Biochemist: What surface of the target does the binder cover?

Structural biologist: A patch of helices, strands and loops on a DUF6957 domain-containing protein from Gammaproteobacteria. The binder, a 92-residue minibinder, meets it with three strands and their loops. Every structure here is computed, and every statement about binding rests on a predicted interface score, not a measurement.

Biochemist: The target sequence is MDDLKKVSYLLYAPGEVMPGIEMSLAEACARGSAAALLDEVPFCVVRDWIWIDLIVPDAIRETLQAAGQQPAMVYAGRVLYDSANRFQEGDWVRTTQLIEFADGCIFRTRNTRYVLAGPGARKSAELTTVLKIF

The starting binder is MKSLEIFEEKLEKFFEKNKDSAYAQGDIELPKDEEEDFGDIYVDVDLYKNSNGKFELYLNFNSADSGFSAKATDEEKEKIKKVANKALKKFQ

Backbone model:
Amino acid sequence: MDDLKKVSYLLYAPGEVMPGIEMSLAEACARGSAAALLDEVPFCVVRDWIWIDLIVPDAIRETLQAAGQQPAMVYAGRVLYDSANRFQEGDWVRTTQLIEFADGCIFRTRNTRYVLAGPGARKSAELTTVLKIF
Amino acid sequence: MKSLEIFEEKLEKFFEKNKDSAYAQGDIELPKDEEEDFGDIYVDVDLYKNSNGKFELYLNFNSADSGFSAKATDEEKEKIKKVANKALKKFQ
Repeated sequence: MDDLKKVSYLLYAPGEVMPGIEMSLAEACARGSAAALLDEVPFCVVRDWIWIDLIVPDAIRETLQAAGQQPAMVYAGRVLYDSANRFQEGDWVRTTQLIEFADGCIFRTRNTRYVLAGPGARKSAELTTVLKIF
Repeated sequence: MKSLEIFEEKLEKFFEKNKDSAYAQGDIELPKDEEEDFGDIYVDVDLYKNSNGKFELYLNFNSADSGFSAKATDEEKEKIKKVANKALKKFQ
């Protein structure tokens, strides 16, 4: 009903703790670089991240599956480093849908490997709520 | 050709390509325009058909933008949003 209230709840209400992998920026960059070695998809190191399981109708779930995607996104409140210089330190990011999650910390989307540094939260939300994060 | 006109044209083609889909995703380029001080900008877009059969368009300026260091300024974002809303209204 109230879109601002839904987005605010998604971002700021408590969620399930995901322990993640605690790492320094240097360690995160090493992992991001190694993961990006062969396919030229840049990496982006983030902290204060929220894994969002997307609530979608079956037709949309099938569309995502056909594209090799899973119904999940990340919102991260703090970018630490971006290998393609698309973000400055301290920027926030809302990803596109997940293609592959690897090594407990590499959230691969169509355009980026996000290195999820440290602990985060896990939440569920409707796709349209997440798309309203701007 | 102006960057916003190119963006509008590409967005309209994206709408037409996906008019029969419940949900579509794309990356739409707004090319560099040195005369207008407009950097190369990629906008992630989502086209969603709601339960009433109307299309909703969502723009994301804070996702991956392959190969560029430039980010849209607040002024550029507003211009892009206006053009996108005009194109969406026409498409409905």

The first candidate mutates the binder's Tyr23 to Ser, Tyr48 to Phe, Asp65 to Gln and Phe68 to Met. What happens?

Structural biologist: Predicted affinity falls sharply, and no reliable pose emerges. Originally, Tyr23 rests on the target's Ile60 and Leu127 and hydrogen-bonds to its Gln97, while Tyr48 covers its Ile60 and Thr128. Asp65 and Phe68 hardly participate. Losing the ring at 23 is a plausible cause, but the mutations can't be separated. The start remains the running best.

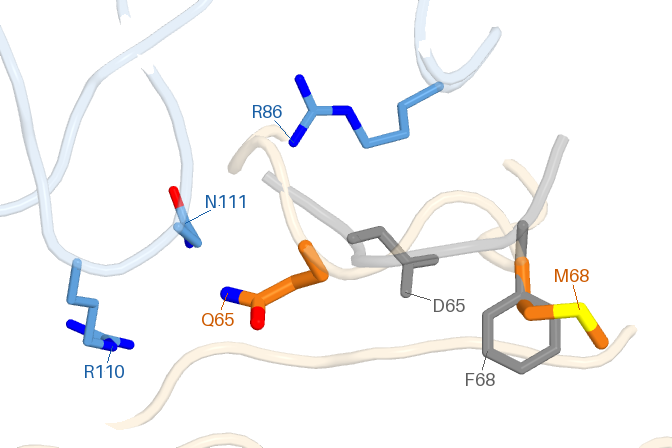
Asp65 to Gln and Phe68 to Met near the target's Arg86, Arg110 and Asn111, with old side chains gray, new ones orange and target residues blue. The close-ups each come from a single predicted structure, whose polar contacts are dashed; the text goes by what most predictions agree on, which may be fewer bonds.

Biochemist: What about Tyr23 to Val with Ala64 to Gln?

Structural biologist: The modelled interface deteriorates. Valine still touches the target's Ile60 but loses Leu127 and the bond to Gln97. Gln64 adds hydrogen bonds to the target's Arg86, Thr96, Thr109 and Tyr114, which apparently don't compensate.

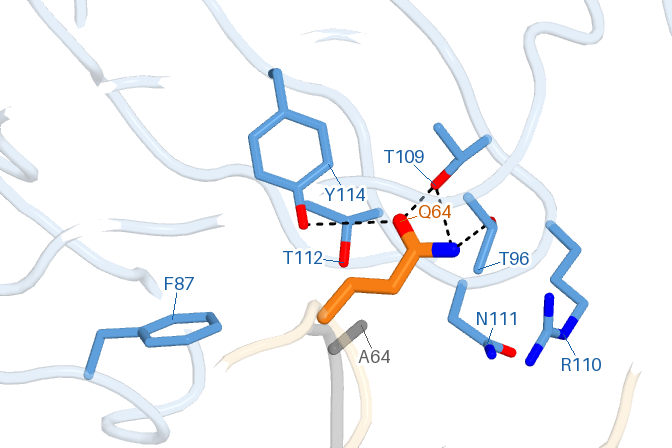
Ala64 to Gln with the target's Thr96, Thr109, Thr112 and Tyr114.

Biochemist: And Tyr58 to Met alone?

Structural biologist: Predicted affinity holds about level. Methionine lies against the target's Leu131 and Lys132 as tyrosine does, so a flexible nonpolar chain seems an adequate substitute. The start stays the running best.

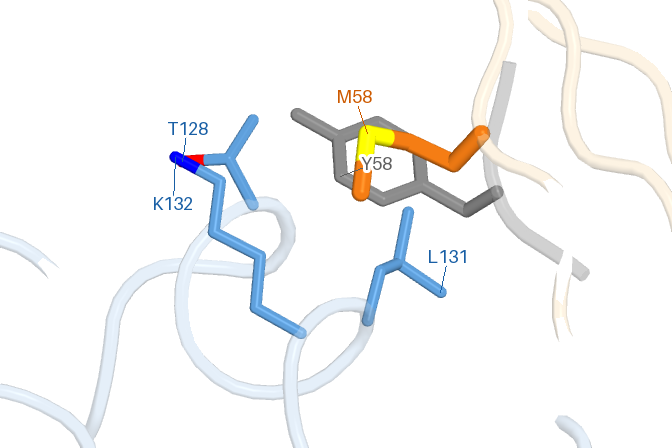
Tyr58 to Met beside the target's Thr128, Leu131 and Lys132.

Biochemist: Next come Asp46 to Tyr, Tyr58 to Trp, Asn62 to Glu and Ser69 to Asp.

Structural biologist: That candidate is inferior by the score. Tyr46 gains a hydrogen bond to the target's Arg94, Trp58 trades the target's Lys132 for Thr128, and position 69 stays clear. Glu62 still touches the target's Trp92, but Asn62's bonds to the backbone of Trp92 and Arg94 vanish. That may matter, since glutamate's side chain cannot donate a hydrogen bond as an amide can.

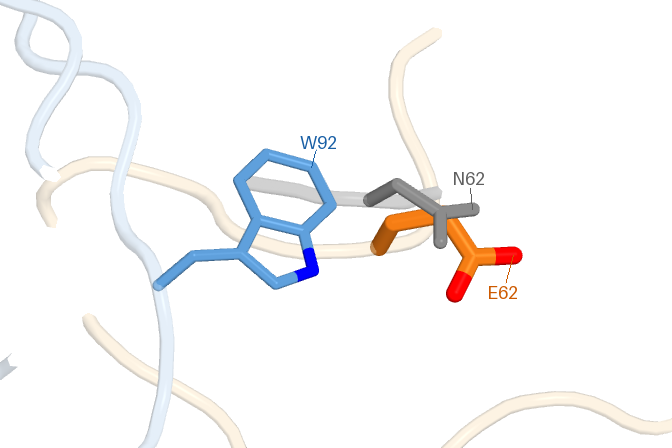
Asn62 to Glu at the target's Trp92, with the old binder laid onto the new pose.

Biochemist: How about Asn52 to Asp with Asp65 to Gly?

Structural biologist: It is predicted to bind more tightly and becomes the running best. Position 52 stays off the target. Gly65's backbone now hydrogen-bonds to the target's Arg86, while neighbouring Ala64 settles against that arginine and bonds through its backbone to the target's Asn111. Glycine's flexibility may let the loop fit closer, though neither mutation is isolated.

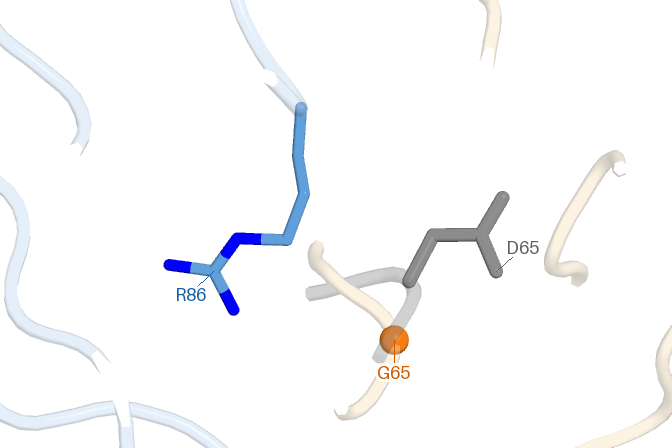
Asp65 to Gly near the target's Arg86.

Biochemist: On that background, Asp44 to Glu, Asp46 to Asn, Tyr58 to Phe and Lys82 to Glu?

Structural biologist: Predicted affinity rises, so all four enter the running best. Asp44 only skims the target, whereas the longer glutamate forms a salt bridge with its Arg94. Phe58 adds the target's Thr128 to Leu131 and Lys132, Asn46 stays on Leu131, and Glu82 makes no lasting contact. The bridge and broader packing may outweigh the binder's lost bonds from Asn60 and Asn62 to the backbone of the target's Arg94.

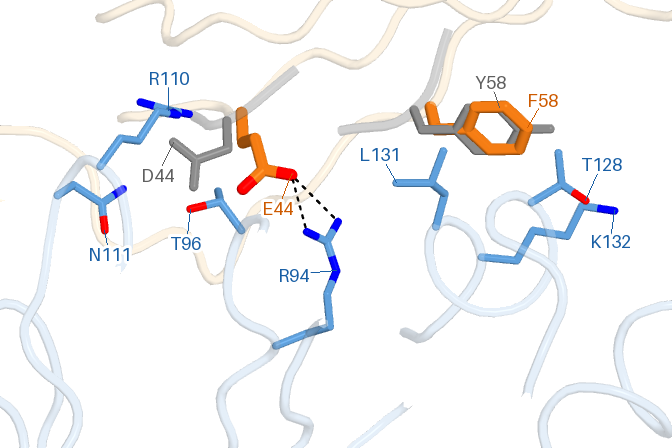
Tyr58 to Phe and Asp44 to Glu, with the target's Arg94, Thr128, Leu131 and Lys132.

Biochemist: What do Ala22 to Thr and Tyr23 to Asn do?

Structural biologist: The modelled interface deteriorates badly. Thr22, like alanine, only brushes the target. Asn23 retains the target's Ile60 but loses Leu127 and Gln97. Serine, valine and asparagine here all accompany setbacks, suggesting that smaller residues cannot span the nonpolar patch and reach the polar partner as tyrosine does.

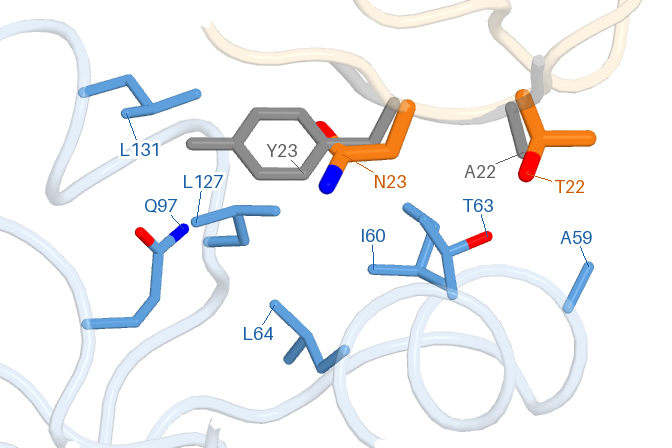
Tyr23 to Asn and Ala22 to Thr near the target's Ala59, Ile60, Gln97 and Leu127.

Biochemist: And Asp27 to Trp with Asn60 to Asp?

Structural biologist: This candidate is predicted to bind more weakly. Asp60 turns a marginal contact into a salt bridge with the target's Arg94. But Trp27 gives up the bridge to the target's Arg110 for a glancing touch, and the binder's Gln25 loses its bond to Arg110 too. That arginine seems to prefer a carboxylate to a bulky ring.

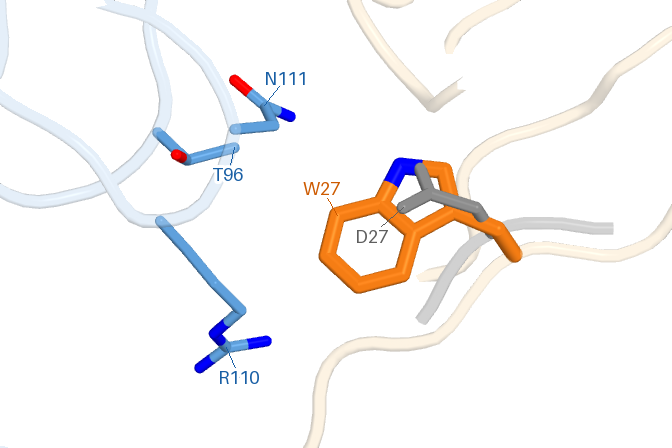
Asp27 to Trp near the target's Thr96, Arg110 and Asn111.

Biochemist: What about Asn50 to His by itself?

Structural biologist: The modelled interface improves, making this the running best. Asparagine has no lasting contact, histidine just grazes the target's Thr128, and the binder's Gln25 now leans on the target's Arg110. Such small changes don't really explain the gain.

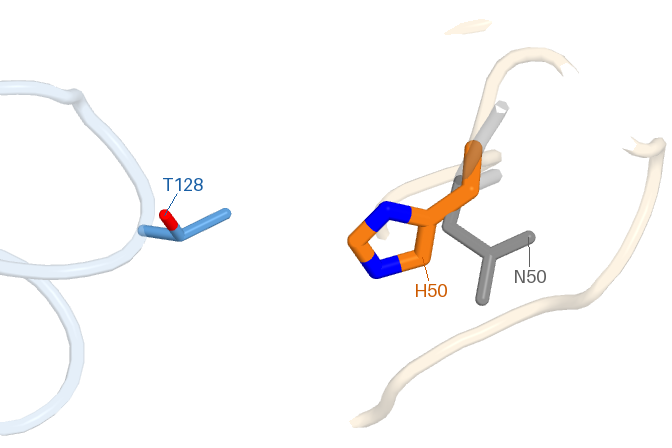
Asn50 to His near the target's Thr128.

Biochemist: Then Ala22 to Trp?

Structural biologist: Predicted affinity is essentially unchanged, so alanine stays. In the running best it sits against the target's Ala59 and Ile60. Tryptophan keeps only Ala59, so its extra bulk seems to buy nothing.

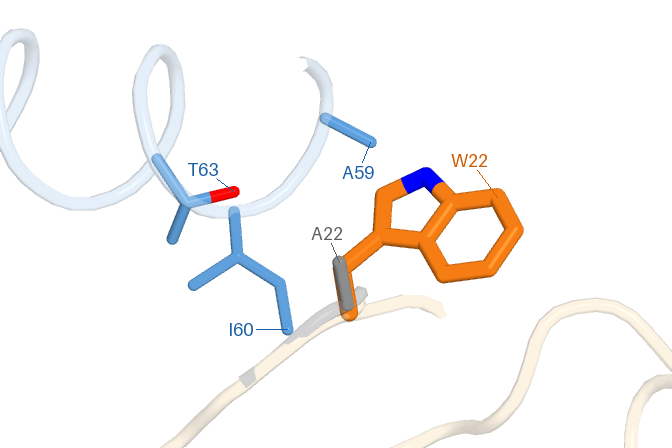
Ala22 to Trp beside the target's Ala59, Ile60 and Thr63.

Biochemist: How do Glu44 to Arg and Ala64 to Leu fare?

Structural biologist: Predicted affinity falls. Arg44 forfeits the salt bridge to the target's Arg94 and brings positive charge near its Arg110. Leu64 loses alanine's packing on the target's Arg86 and Phe87, along with the backbone bond to Asn111. Either charge repulsion or a poorly fitting loop could be responsible.

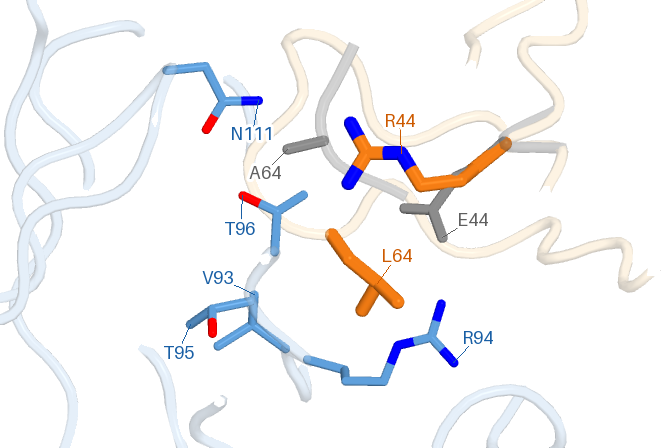
Ala64 to Leu and Glu44 to Arg near the target's Arg94 and Asn111, with the old binder laid onto the new pose.

Biochemist: What about Tyr48 to Phe with Ser63 to Phe?

Structural biologist: It is inferior by the score, and the pose shifts. Phe48 keeps the target's Ile60, Leu127 and Thr128 and adds Leu131. Ser63 skims the target's Phe87, whereas Phe63 presses on Asn111. The binder's Asn62 and Ala64 lose their bonds to the target's Trp92 and Asn111, perhaps because the new ring displaces their loop.

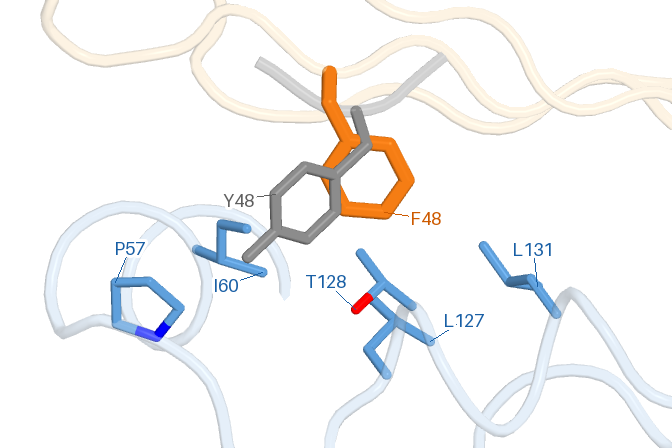
Tyr48 to Phe among the target's Ile60, Leu127, Thr128 and Leu131.

Biochemist: And Tyr48 to Phe with Ala64 to Ile?

Structural biologist: Again the modelled interface deteriorates. Phe48 makes the same contacts as in the previous candidate. Ile64 keeps the target's Phe87 and the bond to Asn111 but exchanges Arg86 for Tyr114. Every larger residue at 64 so far accompanies a decline, though never as the sole mutation.

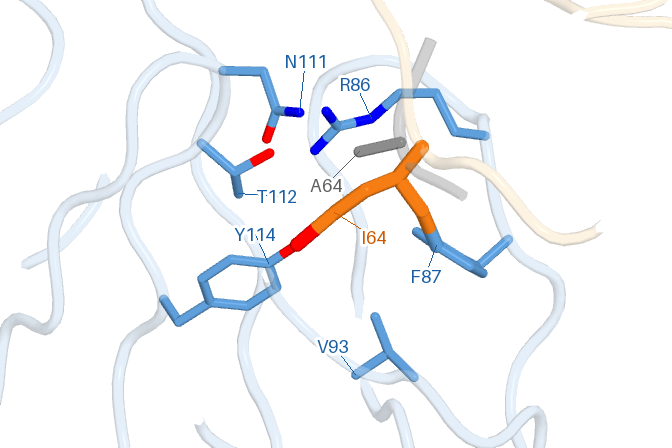
Ala64 to Ile near the target's Arg86, Phe87, Asn111 and Tyr114.

Biochemist: What does Tyr48 to Phe do alone?

Structural biologist: It is predicted to bind more weakly, so it could account for the previous two declines. The ring again gains the target's Leu131, but the binder's Tyr23 loses packing on the target's Leu64 and Gln97, and Ala22 leaves the target's Ala59. The hydroxyl shows no bond to the target, so it may instead help position those neighbours.

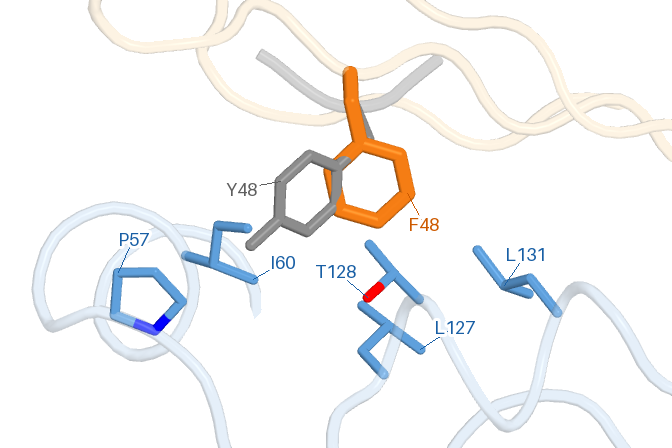
Tyr48 to Phe with the target's Pro57, Ile60, Leu127, Thr128 and Leu131.

Biochemist: And the binder's Leu59 to Asp?

Structural biologist: Predicted affinity drops, although neither residue engages the target. The binder's Asn62 and Ala64 lose their bonds to the target's Trp92 and Asn111. Strand side chains alternate sides, so Leu59 probably faces the binder's core, where a charge could unsettle the strand and the following loop.

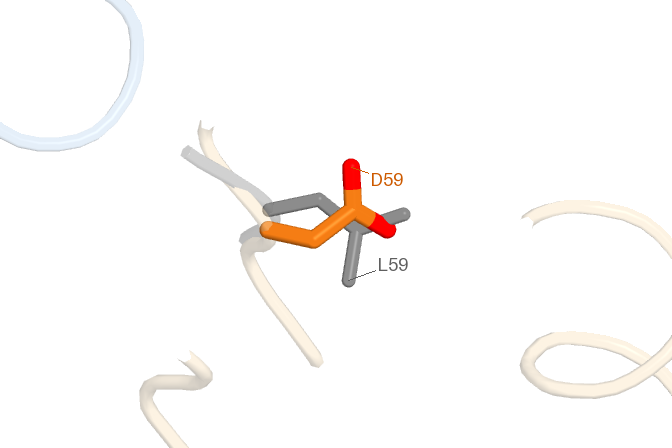
Leu59 to Asp, with no target residue close enough to draw.

Biochemist: What happens with Asn46 to Phe?

Structural biologist: The candidate is far inferior by the score. Both residues touch the target's Leu131, but the binder's Glu44 switches its salt bridge from the target's Arg94 to Arg110, and Gln25 loses its hold on Arg110. A ring here seems to disturb the polar network, which would also fit the earlier decline with Tyr46.

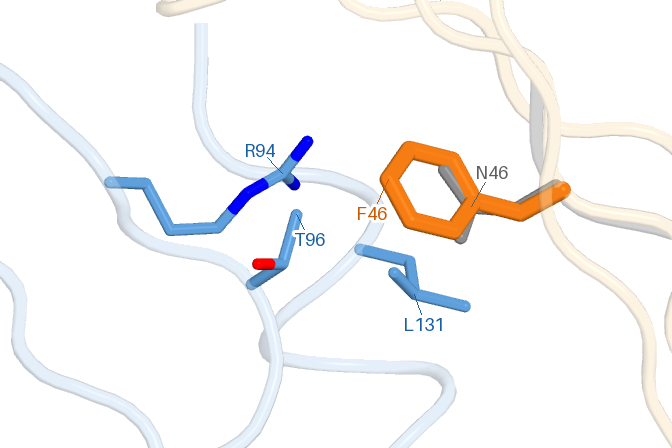
Asn46 to Phe near the target's Arg94, Thr96 and Leu131.

Biochemist: How about His50 to Phe, Phe58 to Ile, Asn62 to Met and Gly65 to Phe?

Structural biologist: Predicted affinity falls steeply. Phe50 loses the light touch on the target's Thr128, while Ile58 keeps phenylalanine's partners. Met62 lies on the target's Trp92 without bonding to its backbone. Phe65 gains packing on the target's Arg86 and Asn111, but the binder's Ala64 loses its bond to Asn111. The lost loop bonds are plausible culprits, though no mutation is isolated.

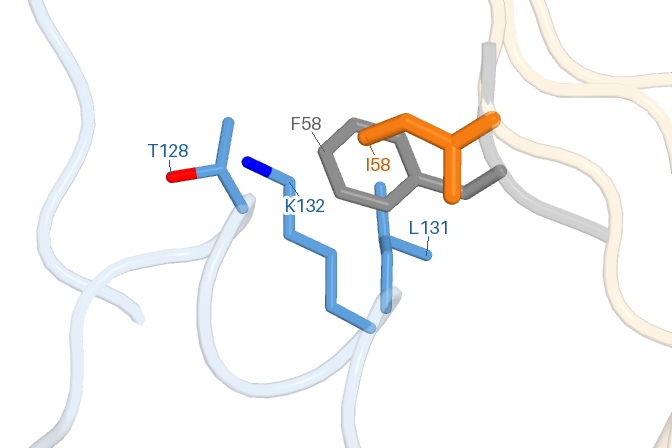
Phe58 to Ile beside the target's Thr128, Leu131 and Lys132.

Biochemist: And Ala22 to Pro with Glu36 to Lys?

Structural biologist: The score hardly moves, and the running best stands. Proline keeps alanine's contacts with the target's Ala59 and Ile60, and position 36 stays away from the interface, so both sites seem tolerant.

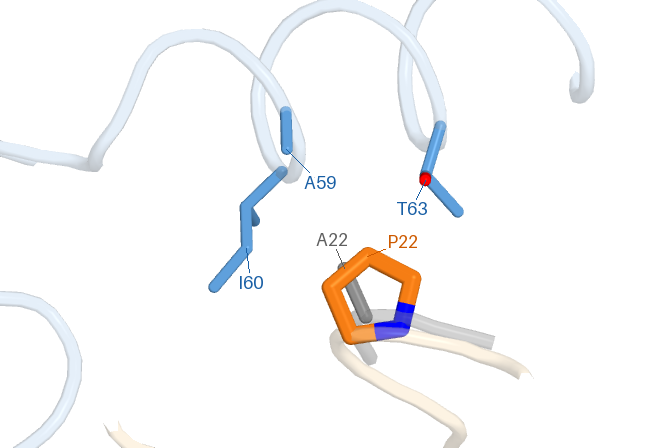
Ala22 to Pro beside the target's Ala59, Ile60 and Thr63.

Biochemist: Which design is best overall?

Structural biologist: The one carrying Asp44 to Glu, Asp46 to Asn, Asn50 to His, Asn52 to Asp, Tyr58 to Phe, Asp65 to Gly and Lys82 to Glu. It is far superior to the start by the score, with a confidently predicted interface.

Its sequence is MKSLEIFEEKLEKFFEKNKDSAYAQGDIELPKDEEEDFGDIYVEVNLYKHSDGKFELFLNFNSAGSGFSAKATDEEKEKIKEVANKALKKFQ

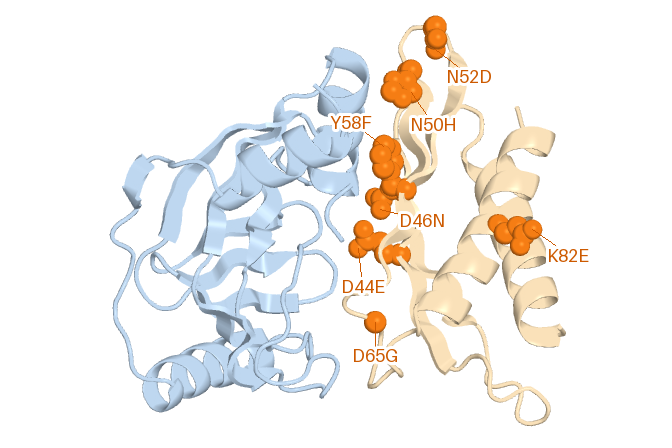
The final complex, with the target pale blue, the binder pale orange and side chains that differ from the start as orange spheres.

Biochemist: So what does this target want from a binder?

Structural biologist: Over the target's helical patch around Ile60, Leu127 and Leu131, the predictions favor tyrosines at binder positions 23 and 48 and a sizeable nonpolar residue at 58. Facing the target's Arg110 and Arg94, they favor carboxylates at 27 and 44, supported by Gln25 and a small polar residue at 46. In the binder's loop, they favor Asn62 bonding to the target's Trp92 backbone, with compact Ala64 and Gly65 near the target's Arg86, Phe87 and Asn111. Histidine is preferred to asparagine at 50, for unclear reasons, and 22 is permissive.

They disfavor removing the hydroxyl at 48, a ring at 46 and a charge at 59. From combined mutations, and so less certainly, they also argue against shrinking 23, positive charge at 44 and bulk in the loop from 63 to 65.